Designing a helical minibinder against a phage coil-containing protein

The site poses a problem of mixed chemistry: a binder has to cover a strip of hydrophobic side chains, spread over several helices, while accommodating the lysines and acidic residues that border it. The target is a coil-containing protein from an unclassified Caudoviricetes phage, or possibly one domain of it. All structures here are predictions, and every change in binding is calculated from them rather than measured.

Target sequence: MEQQESFDTLEDLATNDLEVMLTSKYITSEKLKTWLTSTKEGKAISGELVSMHEQAIDSFTNCDASNVEAMQKAKMDLELTKKVYEFFNGIFQDGEIARKQLSGELE

Starting binder, 74 residues: MAAAARALVKALTPELGGNPPFVRFVDLLFTFAGDDPEIAEIFFELVLKLYRLYREYRRRRDRNRRRRRRRRRR

The two are predicted to dock like this:
Amino acid sequence: MEQQESFDTLEDLATNDLEVMLTSKYITSEKLKTWLTSTKEGKAISGELVSMHEQAIDSFTNCDASNVEAMQKAKMDLELTKKVYEFFNGIFQDGEIARKQLSGELE
Amino acid sequence: MAAAARALVKALTPELGGNPPFVRFVDLLFTFAGDDPEIAEIFFELVLKLYRLYREYRRRRDRNRRRRRRRRRR
């Protein structure tokens, strides 16, 4: 019975699981980045996000200060667009960190 | 996971219907995801986060509207 080989195999599987997870984060980041910059669909999504952000800014800037409900809606629209930016940037940052971990650059 | 994401989007669309640009953005996200389960999961997480923010705003707005109605009924 090759207990040592089985133990080494389990250690290899655990290391492989980490490398698979990090590789997945990197590939996901690169796929999303490429889609957003290089495809018609991704450019449409990016353009819509910019449009939403600009509309939210315009609503906030042009809103009558005495209209509290309109001000709060404009603030919510801004918060929604900021959350989308933060979410995408988080994926890109996680992908870059994963790339550095896979290459040994980050230790 | 794709079926669950589509069901959630259907449930969220009426809640977000008062924000047409945001509804259009969510529609684009799931059109973009297509049949890619990894991308669909990513957009599902995003939509959940956006939904929670919007629900919190709607709850505050509805409370404020009820308070204003009570003041006007003196």

The binder uses its second and third helices, laying F25, F32, L46 and L50 against the target's hydrophobic strip. Each step adds mutations to the current lead, initially this starting design. All mutations are in the binder.

Step 1 makes P21S, L28Y, I42F and K49E, and the variant is predicted to bind worse. Binder S21 gains a hydrogen bond to target Q55, and the new aromatic rings reach target I45 and I91, but E49 loses the lysine's contact with target F87. The cost cannot be assigned to one mutation, and none is kept.

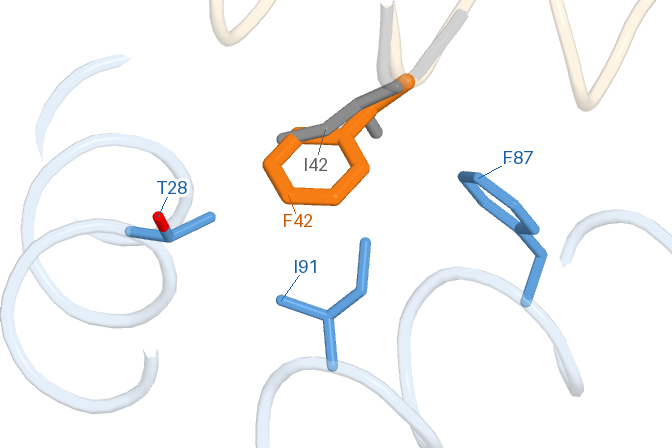
I42F beside target T28, F87 and I91, with the old side chain gray, the new one orange and target residues blue. These views use one predicted model apiece and draw its polar contacts as dashes; some don't hold up in repeat predictions, and the text doesn't count them.

Step 2, F22M with R58V, is favored by the calculation and becomes the current lead. In the second helix, methionine keeps the phenylalanine's contact with target L80 and adds M52, perhaps because a flexible chain fits between them more easily. Position 58 has no lasting target contact before or after, though an indirect contribution remains possible.

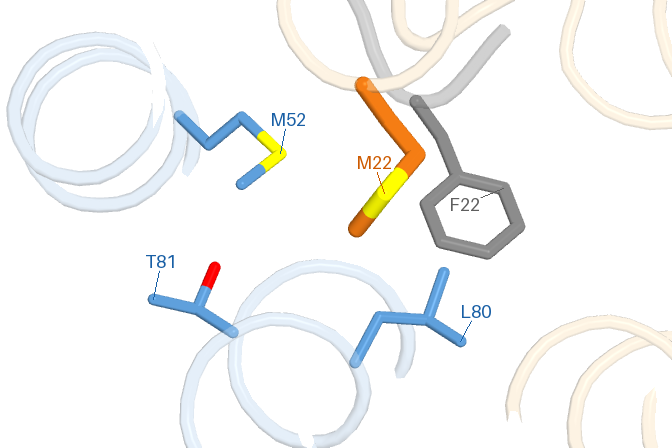
F22M with target M52, L80 and T81.

Step 3 combines E38N and L50E and is predicted to bind far worse. No reliable complex emerges, so only the old contacts offer clues. Binder E38 engages target T28 and K31, while L50 rests against target L80, K83 and V84. Putting a carboxylate into that largely nonpolar spot is the likelier problem.

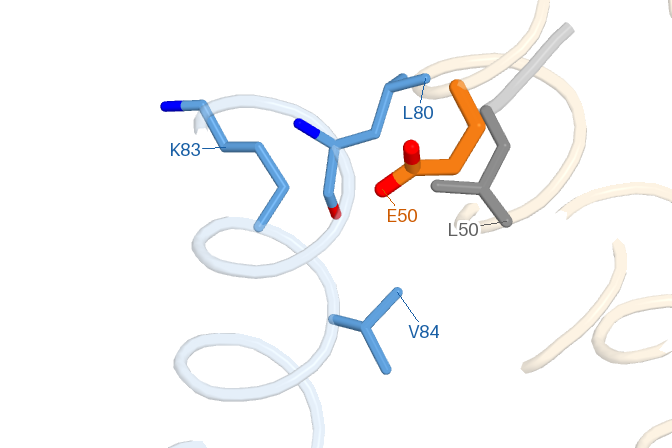
Position of L50E near target L80, K83 and V84.

In step 4, the calculation strongly disfavors Y54A with Y57R. Arginine keeps the tyrosine's contact with target M76, loses K73 and forms a salt bridge to E79. Alanine gives up a light touch on target L80. The new ion pair apparently cannot make up for removing two rings from this part of the third helix.

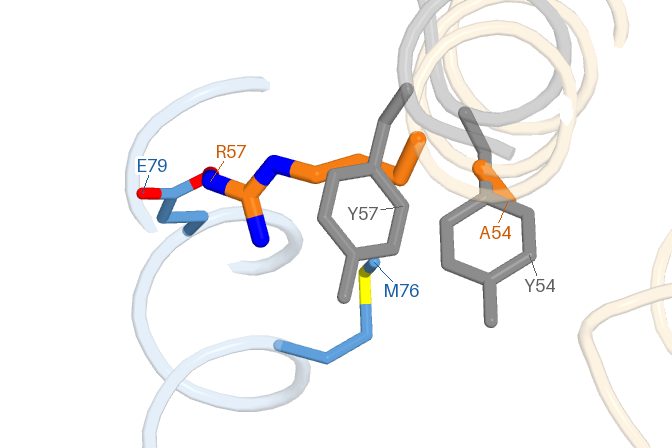
Y57R and Y54A near target M76 and E79, with the old binder laid onto the new pose.

Step 5 brings E38D and E45N, leaving predicted binding about the same. The shorter aspartate still pairs with target K31 but drops the hydrogen bond to T28, and asparagine only grazes target F87. These lost contacts seem to matter little. The current lead stays.

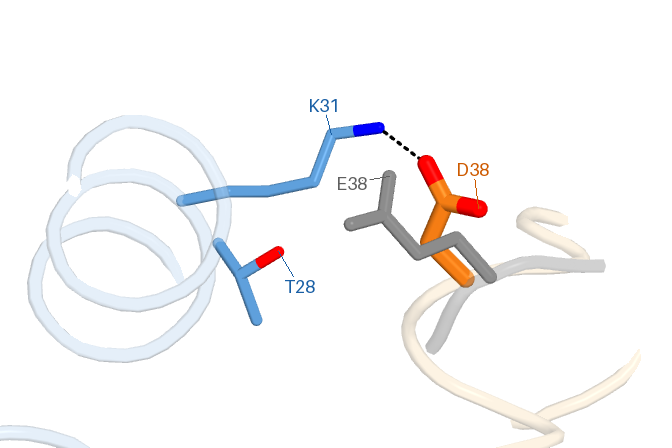
E38D with target T28 and K31.

With G18D and Y57L in step 6, the calculation shows no real preference, and neither is adopted. Loop position 18 bonds to target K73 through its backbone, so the interaction survives the swap. Leucine leaves target K73 and lies against M76, E79 and L80, suggesting that position 57 can do without a ring.

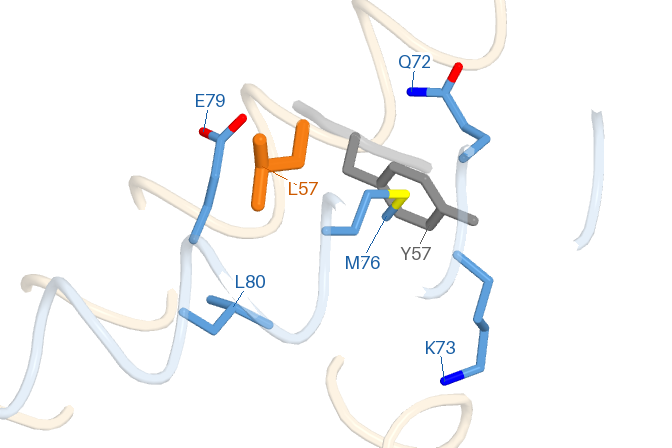
Y57L among target Q72, K73, M76, E79 and L80.

Step 7 pairs L28A with Y57F and is predicted to bind worse. Binder L28 spans target A44, I45 and E48, whereas alanine reaches only I45. Phenylalanine stays on target M76 and trades K73 for Q72. Thinner coverage at position 28 is a plausible cause, although the missing hydroxyl at 57 may also count.

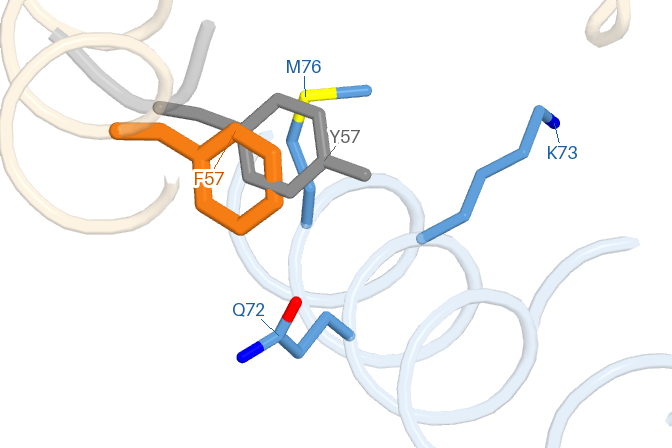
Y57F with target Q72, K73 and M76.

Step 8 introduces P21N, D36A, K49E and Y57L, which together are predicted to bind better. Asparagine hydrogen-bonds to target Q55. Glutamate replaces a positive charge near target K83 with a salt bridge, this time keeping contact with F87. Leucine again reaches target L80, while A36 surrenders a salt bridge to target K31. Since K49E and Y57L have appeared before without a gain, their value may depend on context. All four enter the current lead.

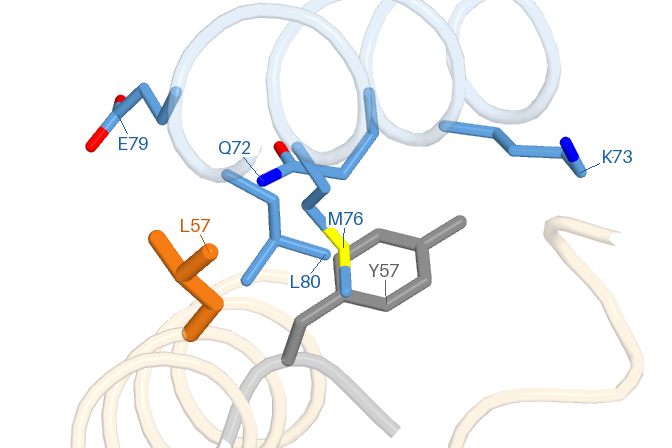
Y57L alongside target Q72, K73, M76, E79 and L80.

The calculation disfavors step 9, F25V with F43V. Binder F25 stretches across target I45, E48, L49, M52 and V84, and valine falls short of the last two. At position 43, valine loses both target W35 and F88. Hydrophobic character alone seems insufficient where the side chain must also reach into the strip.

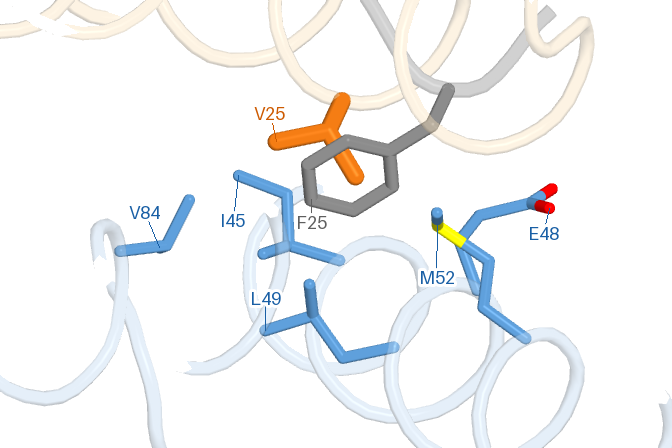
F25V against target I45, E48, L49, M52 and V84.

Step 10, L29V and E45M, is also predicted to bind worse. The shortened side chain at 29 now only skims target I45, while methionine meets target F87 just as glutamate does. Looser packing may be responsible, along with the lost bond from binder N21 to target Q55 and the approach of binder D35 to like-charged target E41.

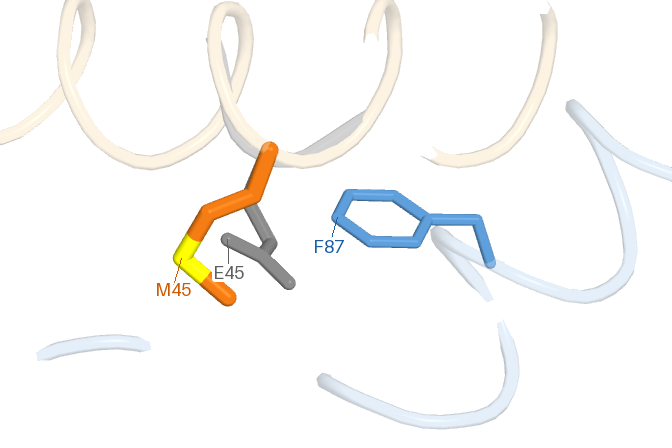
E45M next to target F87.

Step 11 makes F43Y and the reversal E49K, a pair disfavored by the calculation. Tyrosine retains target W35 and F88 and adds I45, but brings a hydroxyl into nonpolar surroundings. Lysine still lies along target K83 and F87, without the salt bridge. Either the polar group or the charge reversal could explain the decline.

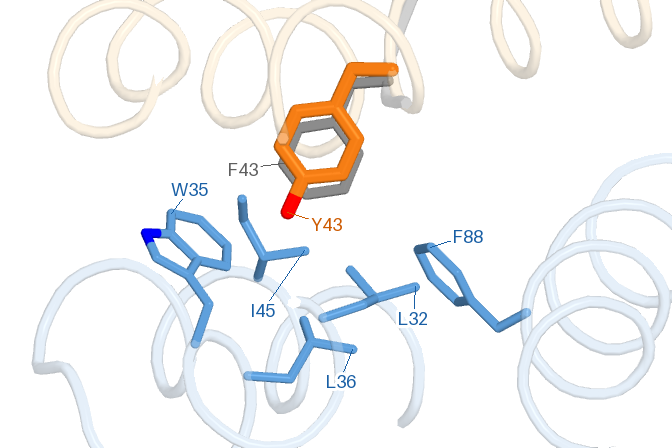
F43Y amid target L32, W35, L36, I45 and F88.

N21Y and L46I, in step 12, are predicted to bind worse than the current lead. Tyrosine spreads over target S51, M52 and Q55 but loses the hydrogen bond. Isoleucine holds target V84 and F87 yet misses F88, as binder F43 now does too. Branching close to the backbone may cost the reach that leucine supplies.

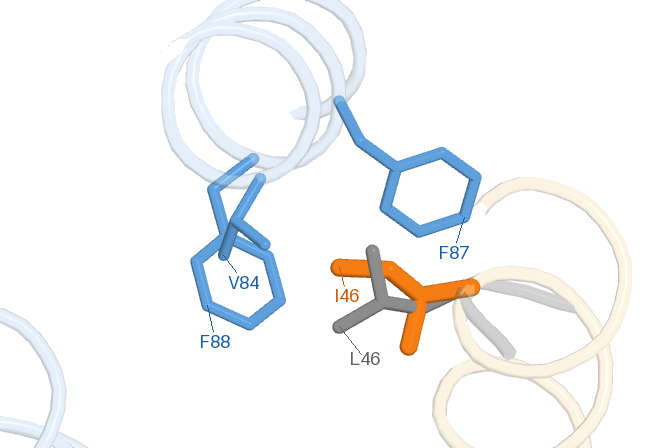
L46I with target V84, F87 and F88.

Step 13 combines L57N with R65K, and the calculation strongly disfavors it. Asparagine hydrogen-bonds to target E79 but lets go of L80. Lysine fails to keep the salt bridge to target E69, and binder R68 loses its bridge there as well. This end of the helix appears to loosen, with a polar residue at 57 again part of a large loss.

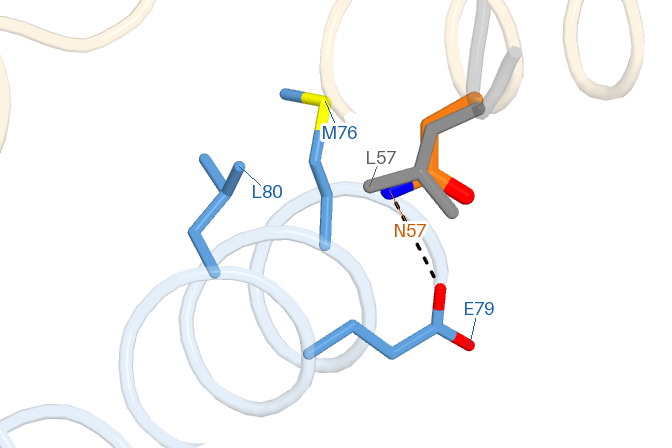
L57N beside target M76, E79 and L80.

Step 14 adds N19H and D27R, and the result is predicted to bind better. From the loop, histidine preserves the hydrogen bond to target D77 and also leans against M76, so its ring may serve polar and nonpolar neighbors at once. Position 27 makes no persistent contact with the target, and its share is unknown. Both mutations carry forward.

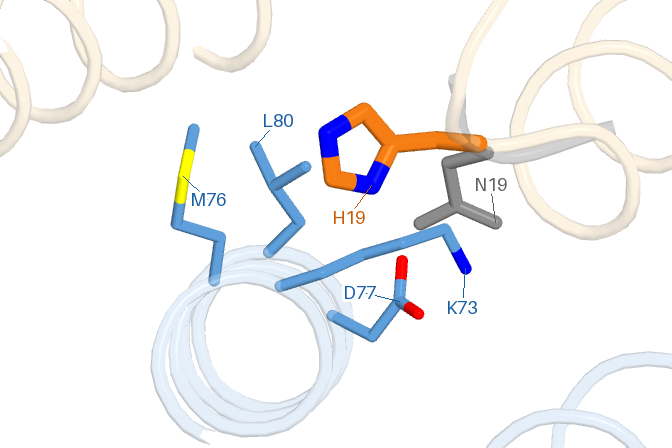
N19H near target K73, M76, D77 and L80.

In step 15, I42W with L50W is predicted to bind far worse. W42 gains target I91 but loses L32, while W50 gains a hydrogen bond to the backbone of target L80 but loses V84. The indoles may be too bulky to settle where the aliphatic chains fit, consistent with the decline when position 42 held phenylalanine.

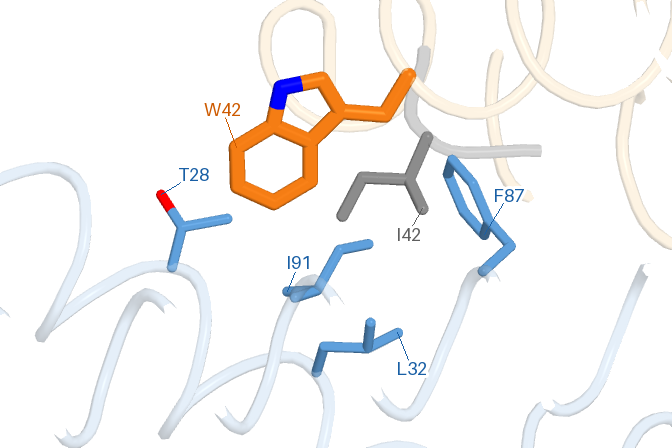
I42W with target T28, L32, F87 and I91.

Step 16 pairs N21Y with R65H and is disfavored by the calculation. Tyrosine keeps a hydrogen bond to target Q55 this time, but histidine merely brushes target Q72. Binder positions 65 and 68 both lose their salt bridges to target E69, as in step 13, and binder E38 loses its bridge to target K31. Those losses offer a likely explanation, though N21Y may contribute.

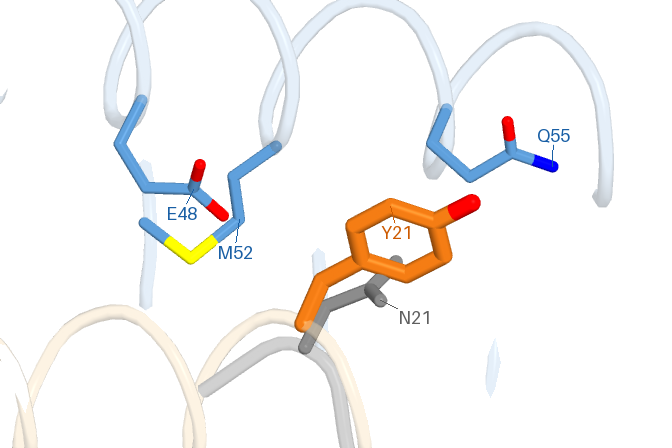
N21Y by target E48, M52 and Q55.

Step 17 makes G18L, F32L, A33F and L46F, and the variant is predicted to bind far worse. The model cannot place it with confidence, so the cause is uncertain. A larger ring at 46 could crowd target V84, F87 and F88, a ring at 33 could collide with target W35, and losing glycine could strain the binder's loop.

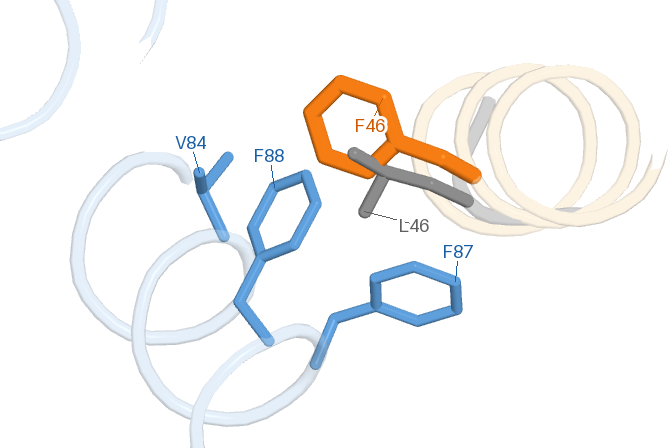
Position of L46F near target V84, F87 and F88.

Step 18, F32A with N64D, makes little difference to predicted binding and is not retained. Alanine remains against target W35, E41 and I45, losing only A44, and position 64 stays at the fringe near target Q72. Despite its many neighbors, the ring at 32 appears dispensable, which makes F32L a weaker suspect in step 17.

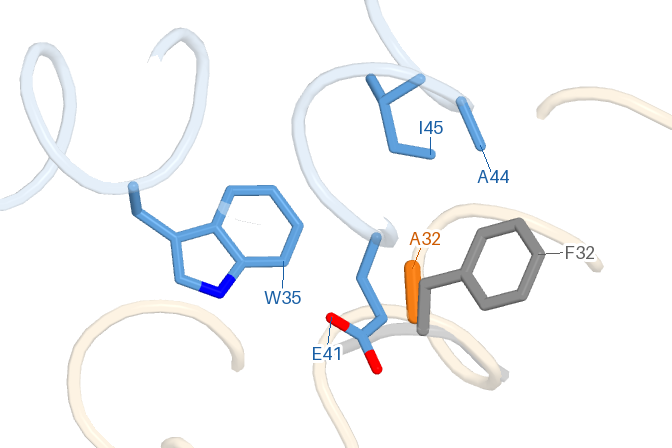
F32A with target W35, E41, A44 and I45.

For step 19, the calculation favors A33S with Y54F, and both join the current lead. Serine grazes target W35 as alanine does, and phenylalanine meets the same target M76 and L80 as tyrosine. The contacts do not explain the gain, though shedding a hydroxyl beside nonpolar residues could help.

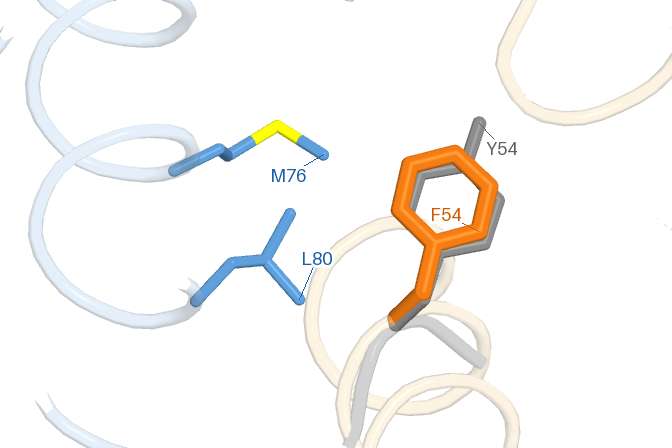
Y54F against target M76 and L80.

The step 19 design is the best overall and is predicted to bind far better than the start, with a confidently modelled interface. It carries N19H, P21N, F22M, D27R, A33S, D36A, K49E, Y54F, Y57L and R58V.

Final binder: MAAAARALVKALTPELGGHPNMVRFVRLLFTFSGDAPEIAEIFFELVLELYRLFRELVRRRDRNRRRRRRRRRR

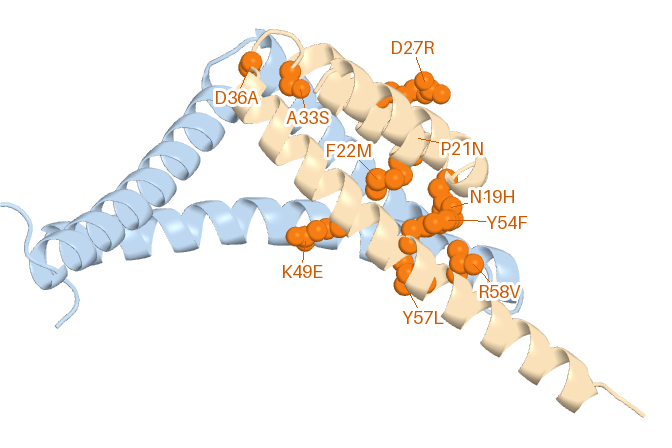
The final complex, with the target pale blue, the binder pale orange and side chains that differ from the start as orange spheres.

For this target, the predictions favor a hydrophobic core with well-matched shapes, although mutations came in groups and each positional preference is an inference. Binder F25 and F43 supply the reach to cover target I45, M52, V84, W35 and F88. Aliphatic I42, L46 and L50 suit the stretch along target L32, L80, V84 and F87, with L28 and L29 alongside on the second helix. Nonpolar M22, F54 and L57 gather around target L80.

At the rim, the favored designs match polar partners: binder H19 with target D77, N21 with Q55, E49 with K83, and R65 and R68 with E69. Binder positions 32, 38 and 45 tolerate some shortening. The predictions argue against large rings at 42, 46 and 50, valine at 25 and 43, charge at 50, arginine or asparagine at 57, and replacing R65. An extra hydrogen bond or salt bridge is not expected to repay the loss of a good hydrophobic fit.